Side-chain changes in a nanobody against a SprT-like protein

The target was the SprT-like domain-containing protein from Acholeplasma laidlawii: MNNEKIIDIGTQIVSKILDFPIPELYIIEQSKLPNKEITGIYSFGENEIIFNEEWVNRSQWIEVIITVFHEMRHAYQGYCIRTKNRESAETIKAWESEINCYIMPSGKNNGIDDKSYLTQEIEIDAIAFAHWIVKKEFDLKTVIPDLIKKKVNEKIKTFEIIGITQINL

The starting nanobody, numbered sequentially along its chain like the target, was: QVQLVESGGGLVQSGDSLRLSCTASGRLGLGSLLGWYRQAPGKRRELVADIFGRTSTNYADSVKGRFTISRDNTKDTVYLQMNSLKPEDTAVYYCNAFNYDTDQDYWGKGTQVTVSS

Here is the predicted structure of the unmutated complex.
Amino acid sequence: MNNEKIIDIGTQIVSKILDFPIPELYIIEQSKLPNKEITGIYSFGENEIIFNEEWVNRSQWIEVIITVFHEMRHAYQGYCIRTKNRESAETIKAWESEINCYIMPSGKNNGIDDKSYLTQEIEIDAIAFAHWIVKKEFDLKTVIPDLIKKKVNEKIKTFEIIGITQINL
Amino acid sequence: QVQLVESGGGLVQSGDSLRLSCTASGRLGLGSLLGWYRQAPGKRRELVADIFGRTSTNYADSVKGRFTISRDNTKDTVYLQMNSLKPEDTAVYYCNAFNYDTDQDYWGKGTQVTVSS
């Protein structure tokens, strides 16, 4: 299965909905990554997304596109930080502050039990966004860890309101 | 085992519109890439438009702004609305579905669209 087309589709979906440019995308052999557990990761400093080639090739399309939505939301957060636009100054400051002290996932159980990683606002935002897009585009649900479920659901409601307004405009 | 059946082709004049339909004999799902290709005599088959999910569309440059692809998932049907037709659009139009869950690729038999001057 060639999921490179799925990556392209997913990035185009998010770039069109959020109206911002797609960052540089790379698919890298697992042996060249600093952590073998990496599936996909957005670099705020480099403005690029890196995908684990072996993971891309072995995963189902829905797992790949969920990760694309998640990392593209981080790319949007980076875009807002660099441009000081599209979001409130308070939101941008909060995101920027977390990026400076970013806590990587521990790798255990795909991050589901990783409290420090999951409770970061930039991660809650990206998880909620990915859930919203997956529901909107495919009528599917993502798994939301219980620890953050309330915050994620509140954020999803915000996206549902914005999405309706944008479609009708 | 999925069969795709195109309809809506025909002979029309330049400037006219046509709507092609492609109906699947089985479930395609939103995880299928649905598309329209065309092949004019002596030419290679080319992508006209495709759609993934509800809203992710892609168009050949030659048809942007004139053609619109859409889908009705309750009927397992994909449509191509073709406006402002030109003689250059004359071709056999093929429906295609690629299912990413199964890696299966399906093609219809094609429908002729002929646009006279």

Nothing here was measured; every structure and every effect on binding is a prediction.

Introduced into the starting binder, our initial template, Asp103 to Asn was a neutral change for predicted binding. This CDR3 residue rested against the target's Met1 both before and after. Asparagine keeps the shape of aspartate without its charge, so the charge seemed to contribute little here. The template stayed as it was.

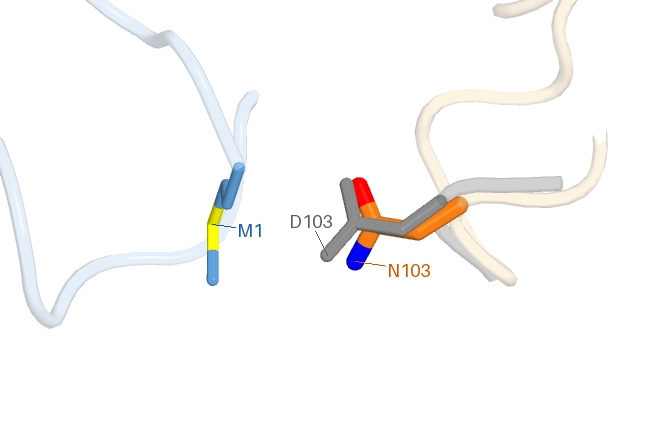
Binder Asp103 to Asn, with the old side chain in gray, the new one in orange and the target's Met1 in blue. In every panel, a dashed line is a polar contact in that particular model; some don't hold up in repeat predictions, and the text doesn't count them.

In silico, Ser56 to Glu sharply lowered affinity for the target. The small CDR2 serine had sat against Ile13, on a target helix, and with glutamate the binder could no longer be placed reliably. That left no new contacts to inspect, but pressing a charge against a hydrophobic side chain was a plausible cost. Serine stayed.

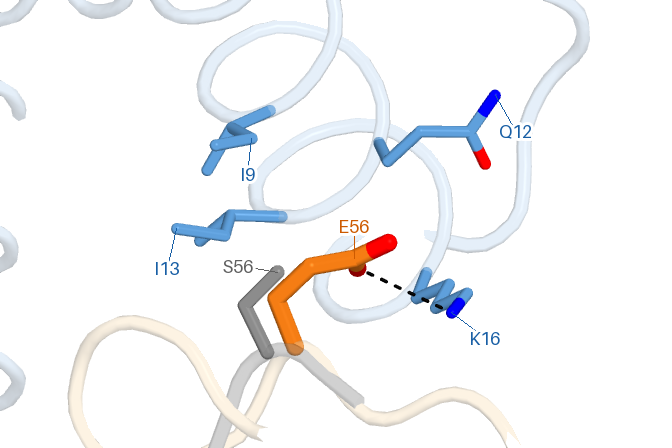
Binder Ser56 to Glu, with the target's Ile9, Gln12, Ile13 and Lys16.

The Asp101 to Val form of the binder was predicted to grip the target far less tightly. In the template, this CDR3 aspartate made a hydrogen bond to the target's Trp61. A valine side chain cannot make that bond, which may be why the variant had no dependable binding arrangement. It was set aside.

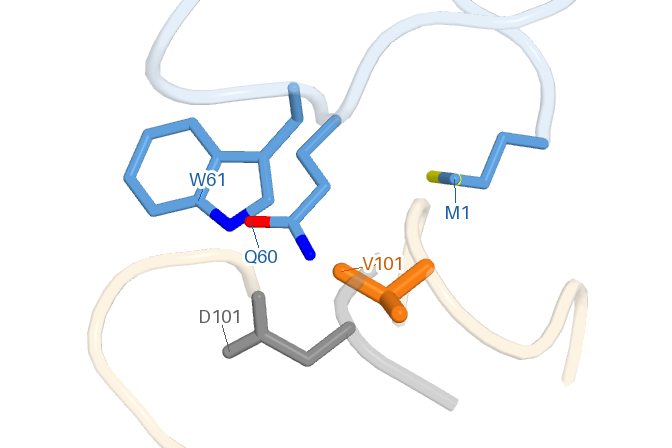
Binder Asp101 to Val, with the target's Met1, Gln60 and Trp61.

For Gly31 to Leu, the computed verdict was strongly destabilizing for binding. The glycine, in CDR1, had only grazed the target's Trp61, and with leucine the binder's position became uncertain. Glycine takes little room and allows backbone shapes that other residues resist, and either property could have mattered. The change was dropped.

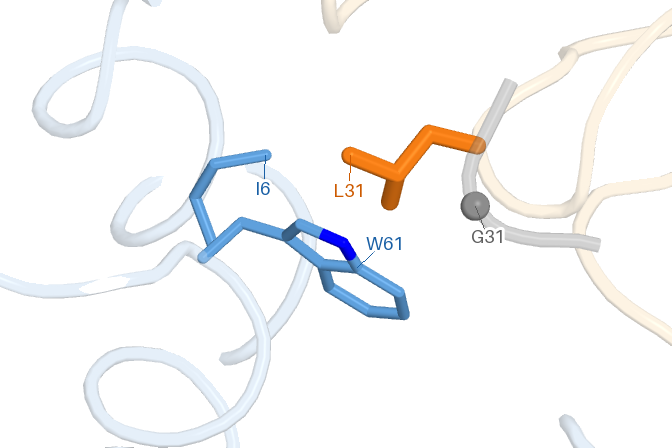
Binder Gly31 to Leu, with the target's Ile6 and Trp61.

Introduced at the same position, Gly31 to Asp was a setback for predicted binding. Aspartate lay against the target's Trp61 more fully than glycine had, yet the added contact did not pay. Perhaps the charge was poorly accommodated, though the leucine result suggested a more general difficulty in fitting a side chain here. Glycine remained.

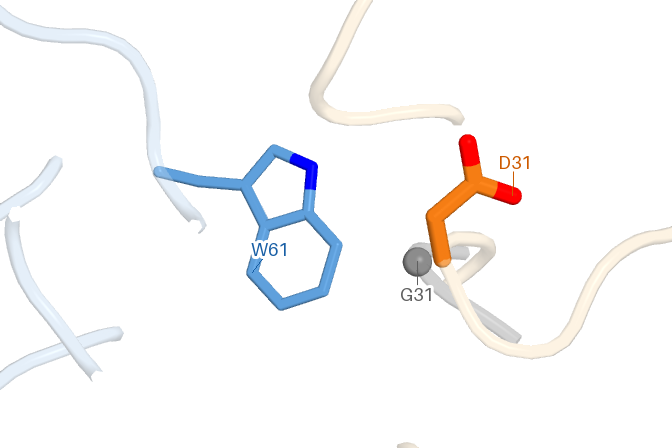
Binder Gly31 to Asp, with the target's Trp61.

In silico, Leu30 to Gln left affinity about where it was. The CDR1 leucine had leaned on the target's Phe138 and Asp139, whereas glutamine met its Leu140. Elsewhere, the salt bridges from binder Asp50 to target Lys5 and from binder Arg54 to target Asp139 disappeared. They may have been worth little, or the new contact may have offset their loss. The template kept leucine.

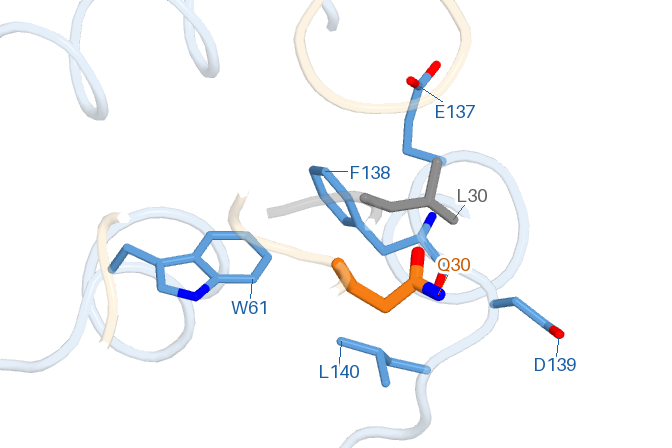
Binder Leu30 to Gln, with target residues including Phe138, Asp139 and Leu140.

The Asp101 to Trp form was expected to hold the target much more weakly. Where aspartate had bonded to the target's Trp61, tryptophan gave no trustworthy model of the complex, and it was not kept. Valine and tryptophan differ greatly in size, so their shared result pointed to the loss of a small, well-placed polar group.

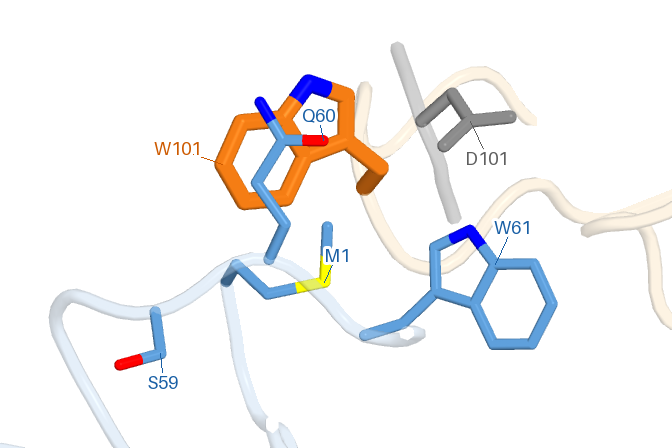
Binder Asp101 to Trp, laid onto the template's pose, with the target's Met1, Ser59, Gln60 and Trp61.

The change Gly31 to Tyr came out as destabilizing for modelled binding. Tyrosine settled against the target's Trp61, which glycine had merely brushed. Aromatic rings often pair well, but aliphatic, acidic and aromatic replacements had now all lost to glycine. The likeliest reading was that the loop needed its compactness or backbone freedom, and the template was unchanged.

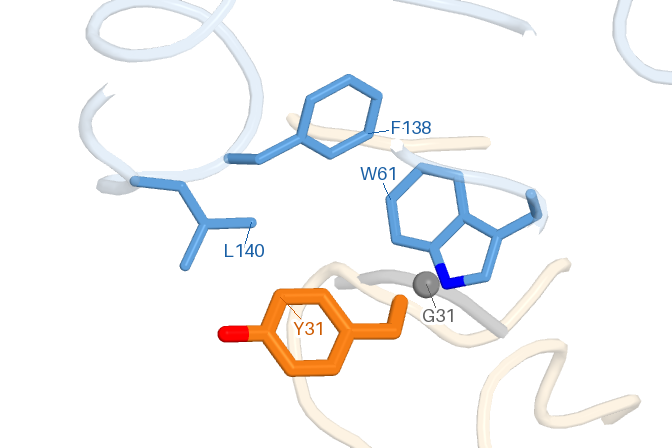
Binder Gly31 to Tyr, with the target's Trp61, Phe138 and Leu140.

Introduced into CDR3, Tyr100 to Phe was an improvement for predicted binding. Tyrosine had touched the target's Met1, Ile6 and Trp61. Phenylalanine kept Ile6 and Trp61, left Met1, and reached Asn2, Lys5 and Ile9. The only chemical difference is a hydroxyl group, and removing it probably let the ring sit more comfortably on this largely hydrophobic helical surface.

The neighbours adjusted too. Binder Phe98 gained contact with target Asn2, while binder Asp50 lost its salt bridge to target Lys5 and binder Thr55 lost its packing against target Glu137. The variant gained despite those losses, which again suggested that the Asp50 bridge was dispensable. It became the new template.

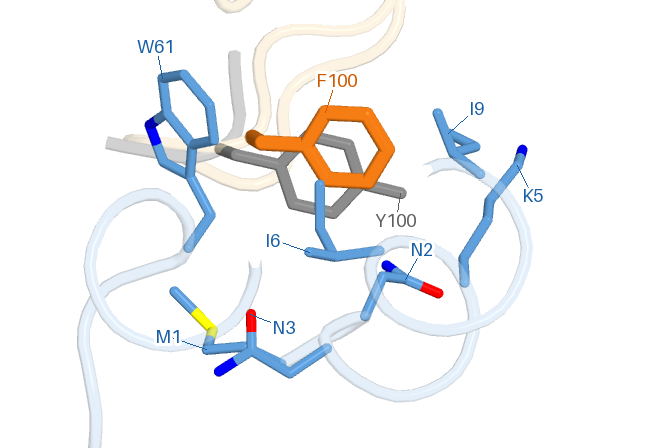
Binder Tyr100 to Phe, with target residues including Met1, Asn2, Lys5, Ile6, Ile9 and Trp61.

In silico, Leu30 to Phe did not appreciably alter the affinity of this new template. Leucine had contacted the target's Phe138 and Asp139, and phenylalanine retained only Phe138. Offering that aromatic residue an aromatic partner brought no evident benefit, so leucine stayed.

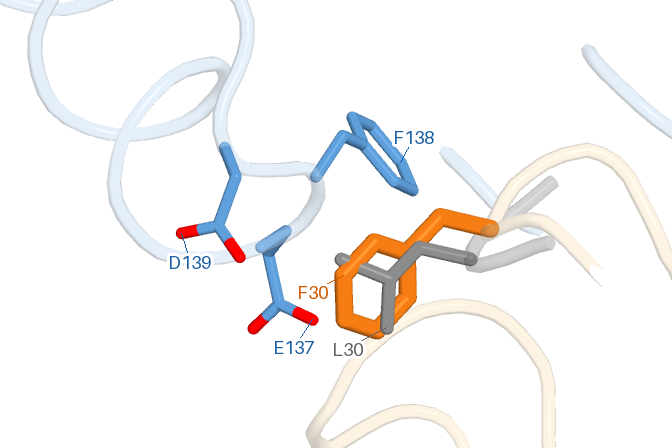
Binder Leu30 to Phe, with the target's Edge residues Glu137, Phe138 and Asp139.

The Asp103 to Asn form, now carrying Phe100 as well, was predicted to grip about as tightly as the template. In this background, Asp103 made a hydrogen bond to the target's Asn2, and asparagine preserved it. Once more the charge appeared unnecessary, and the change was not carried forward.

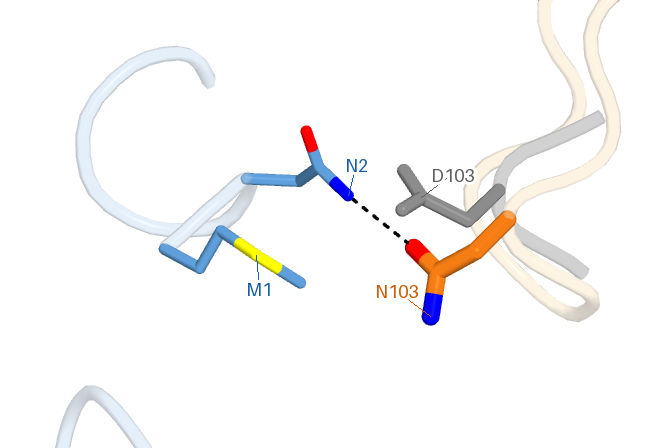
Binder Asp103 to Asn, with the target's Met1 and Asn2.

For Asp101 to Ser, the computed verdict was neutral for binding. Serine is shorter than aspartate and uncharged, but it still formed a hydrogen bond with the target's Trp61. Set beside valine and tryptophan, this suggested that the bond mattered more than the charge. The template kept aspartate.

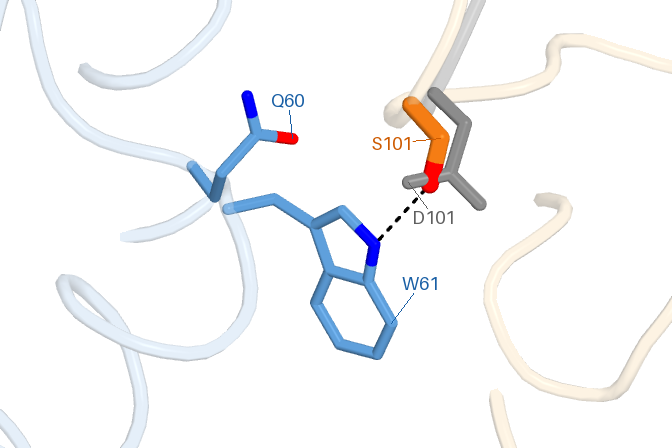
Binder Asp101 to Ser, with the target's Gln60 and Trp61.

Introduced into the same template, Asp101 to Asn was a neutral change for predicted binding. Asparagine maintained the hydrogen bond to the target's Trp61 and also nestled against that residue, to no clear advantage. Small polar side chains looked interchangeable here, and aspartate remained.

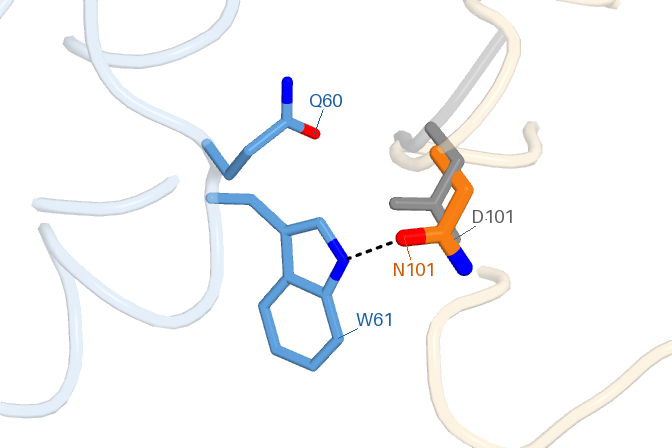
Binder Asp101 to Asn, with the target's Gln60 and Trp61.

In silico, Asp103 to Gly made little difference to affinity. The hydrogen bond to the target's Asn2 vanished, and glycine found no lasting contact in its place. So a hydrogen bond in a model need not be an important one: this bond appeared expendable, unlike the one at binder position 101. The template did not change.

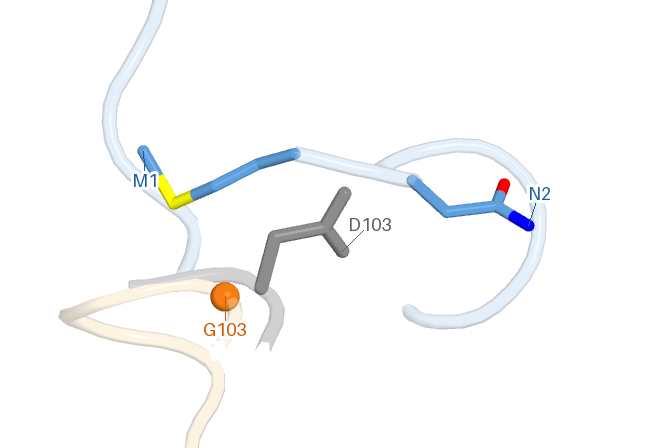
Binder Asp103 to Gly, with the target's Met1 and Asn2.

The Leu33 to Ile form was predicted to grip the target less tightly. Leucine, in CDR1, had only skimmed the target's Lys5, whereas isoleucine pressed against Lys5 and Ile9. Meanwhile, binder Leu30 lost touch with target Asp139. These contacts did not readily explain the result, although isoleucine branches closer to the backbone and may have disturbed the loop. Leucine was retained.

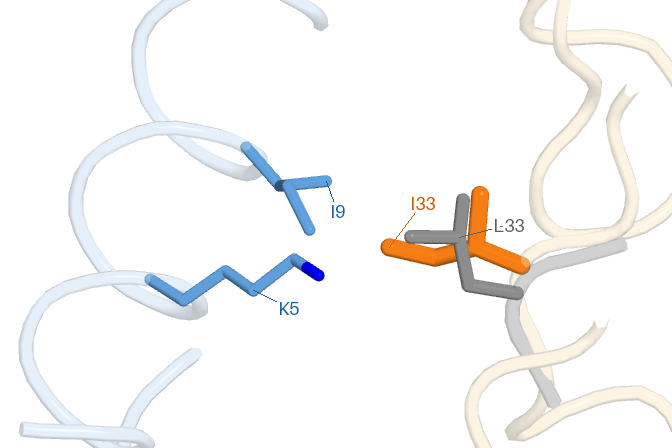
Binder Leu33 to Ile, with the target's Lys5 and Ile9.

The change Phe98 to Ile came out as stabilizing for modelled binding. The CDR3 phenylalanine had rested on Asn2, in a target loop, and isoleucine lay instead against Lys5 in the adjoining helix. Lysine has a long hydrocarbon stem beneath its charged tip, which may have suited a compact aliphatic partner better than polar Asn2 suited a ring. Ile98 joined Phe100 in the template.

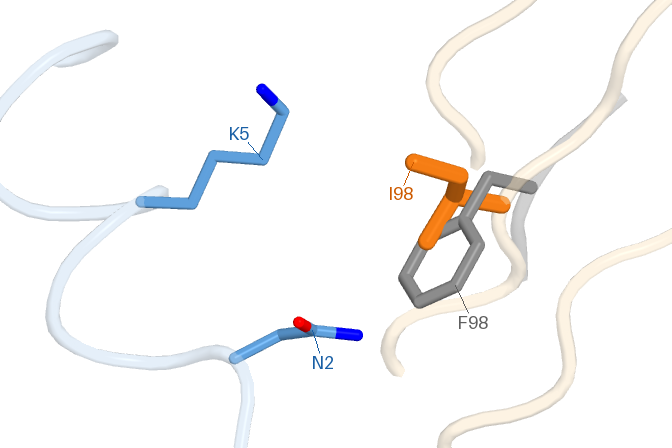
Binder Phe98 to Ile, with the target's Asn2 and Lys5.

In silico, Ser56 to Ile raised affinity for the target. In the template, serine had touched the target's Ile13 and made a hydrogen bond to its Glu137. Isoleucine gave up that bond but fitted against Ile13, Glu137, Ile167 and Leu169. A mostly hydrophobic site with an acidic neighbour would account for both this gain and the earlier loss with glutamate.

Next door, binder Thr55 gained contact with target Thr165 and Gln166, along with a hydrogen bond between its backbone and that of target Ile167. Binder Asn58 lost a hydrogen bond to target Lys16, and binder Phe100 lost contact with target Ile9. Closer engagement of the target's C-terminal tail apparently helped to outweigh those losses, and Ile56 was kept.

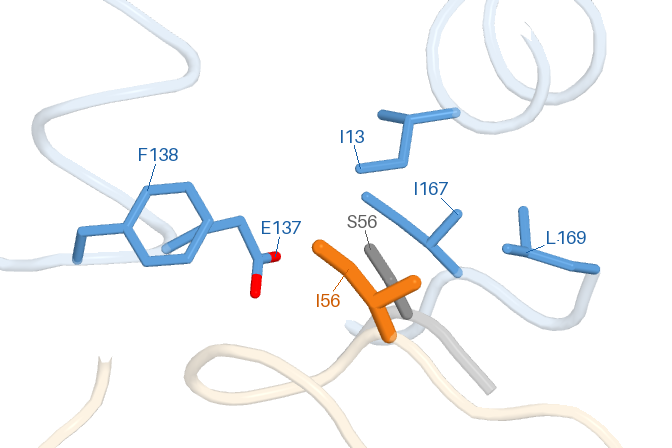
Binder Ser56 to Ile, with the target's Ile13, Glu137, Phe138, Ile167 and Leu169.

The best design overall combined Tyr100 to Phe, Phe98 to Ile and Ser56 to Ile. It was predicted to bind far better than the starting nanobody, and its interface was modelled with confidence.

Its sequence was: QVQLVESGGGLVQSGDSLRLSCTASGRLGLGSLLGWYRQAPGKRRELVADIFGRTITNYADSVKGRFTISRDNTKDTVYLQMNSLKPEDTAVYYCNAINFDTDQDYWGKGTQVTVSS

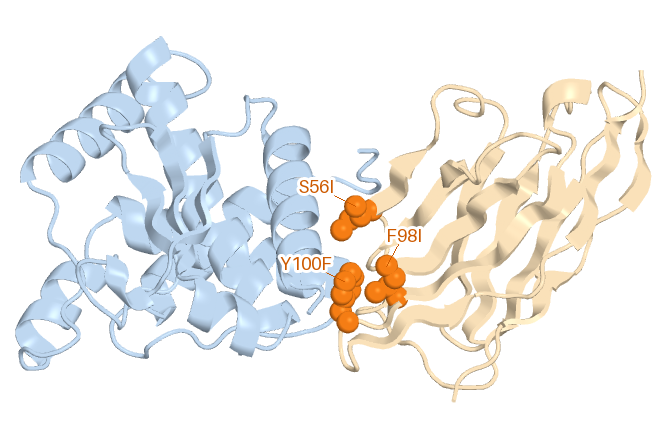
The whole final complex, with the target in pale blue, the binder in pale orange and the binder's Ile56, Ile98 and Phe100 side chains as orange spheres.

So what did this target want from a binder? The predictions favored hydrophobic side chains against its helices. In the final model, binder Phe52, which was never varied, covered the target's Ile6, Ile9, Trp61 and Phe138. Alongside it, the preferred choices were an aromatic ring without a hydroxyl at binder position 100, an aliphatic side chain at 98 against target Lys5, and another at 56 between target Ile13 and the tail.

Polar contacts framed that core. Binder position 101 did best with a small side chain able to hydrogen-bond to target Trp61. Binder Arg54 and Thr55 bonded to target Glu137, Arg54 formed a salt bridge with target Asp139, and the backbones of Thr55 and Thr57 paired with the target's tail, though none of these CDR2 residues was tested by substitution.

Binder positions 30 and 103 tolerated the changes tried but offered no gain. The predictions favored keeping the binder's Gly31 and Leu33, even over replacements that made more contact, and avoiding a negative charge at position 56 or a hydrophobic side chain at position 101.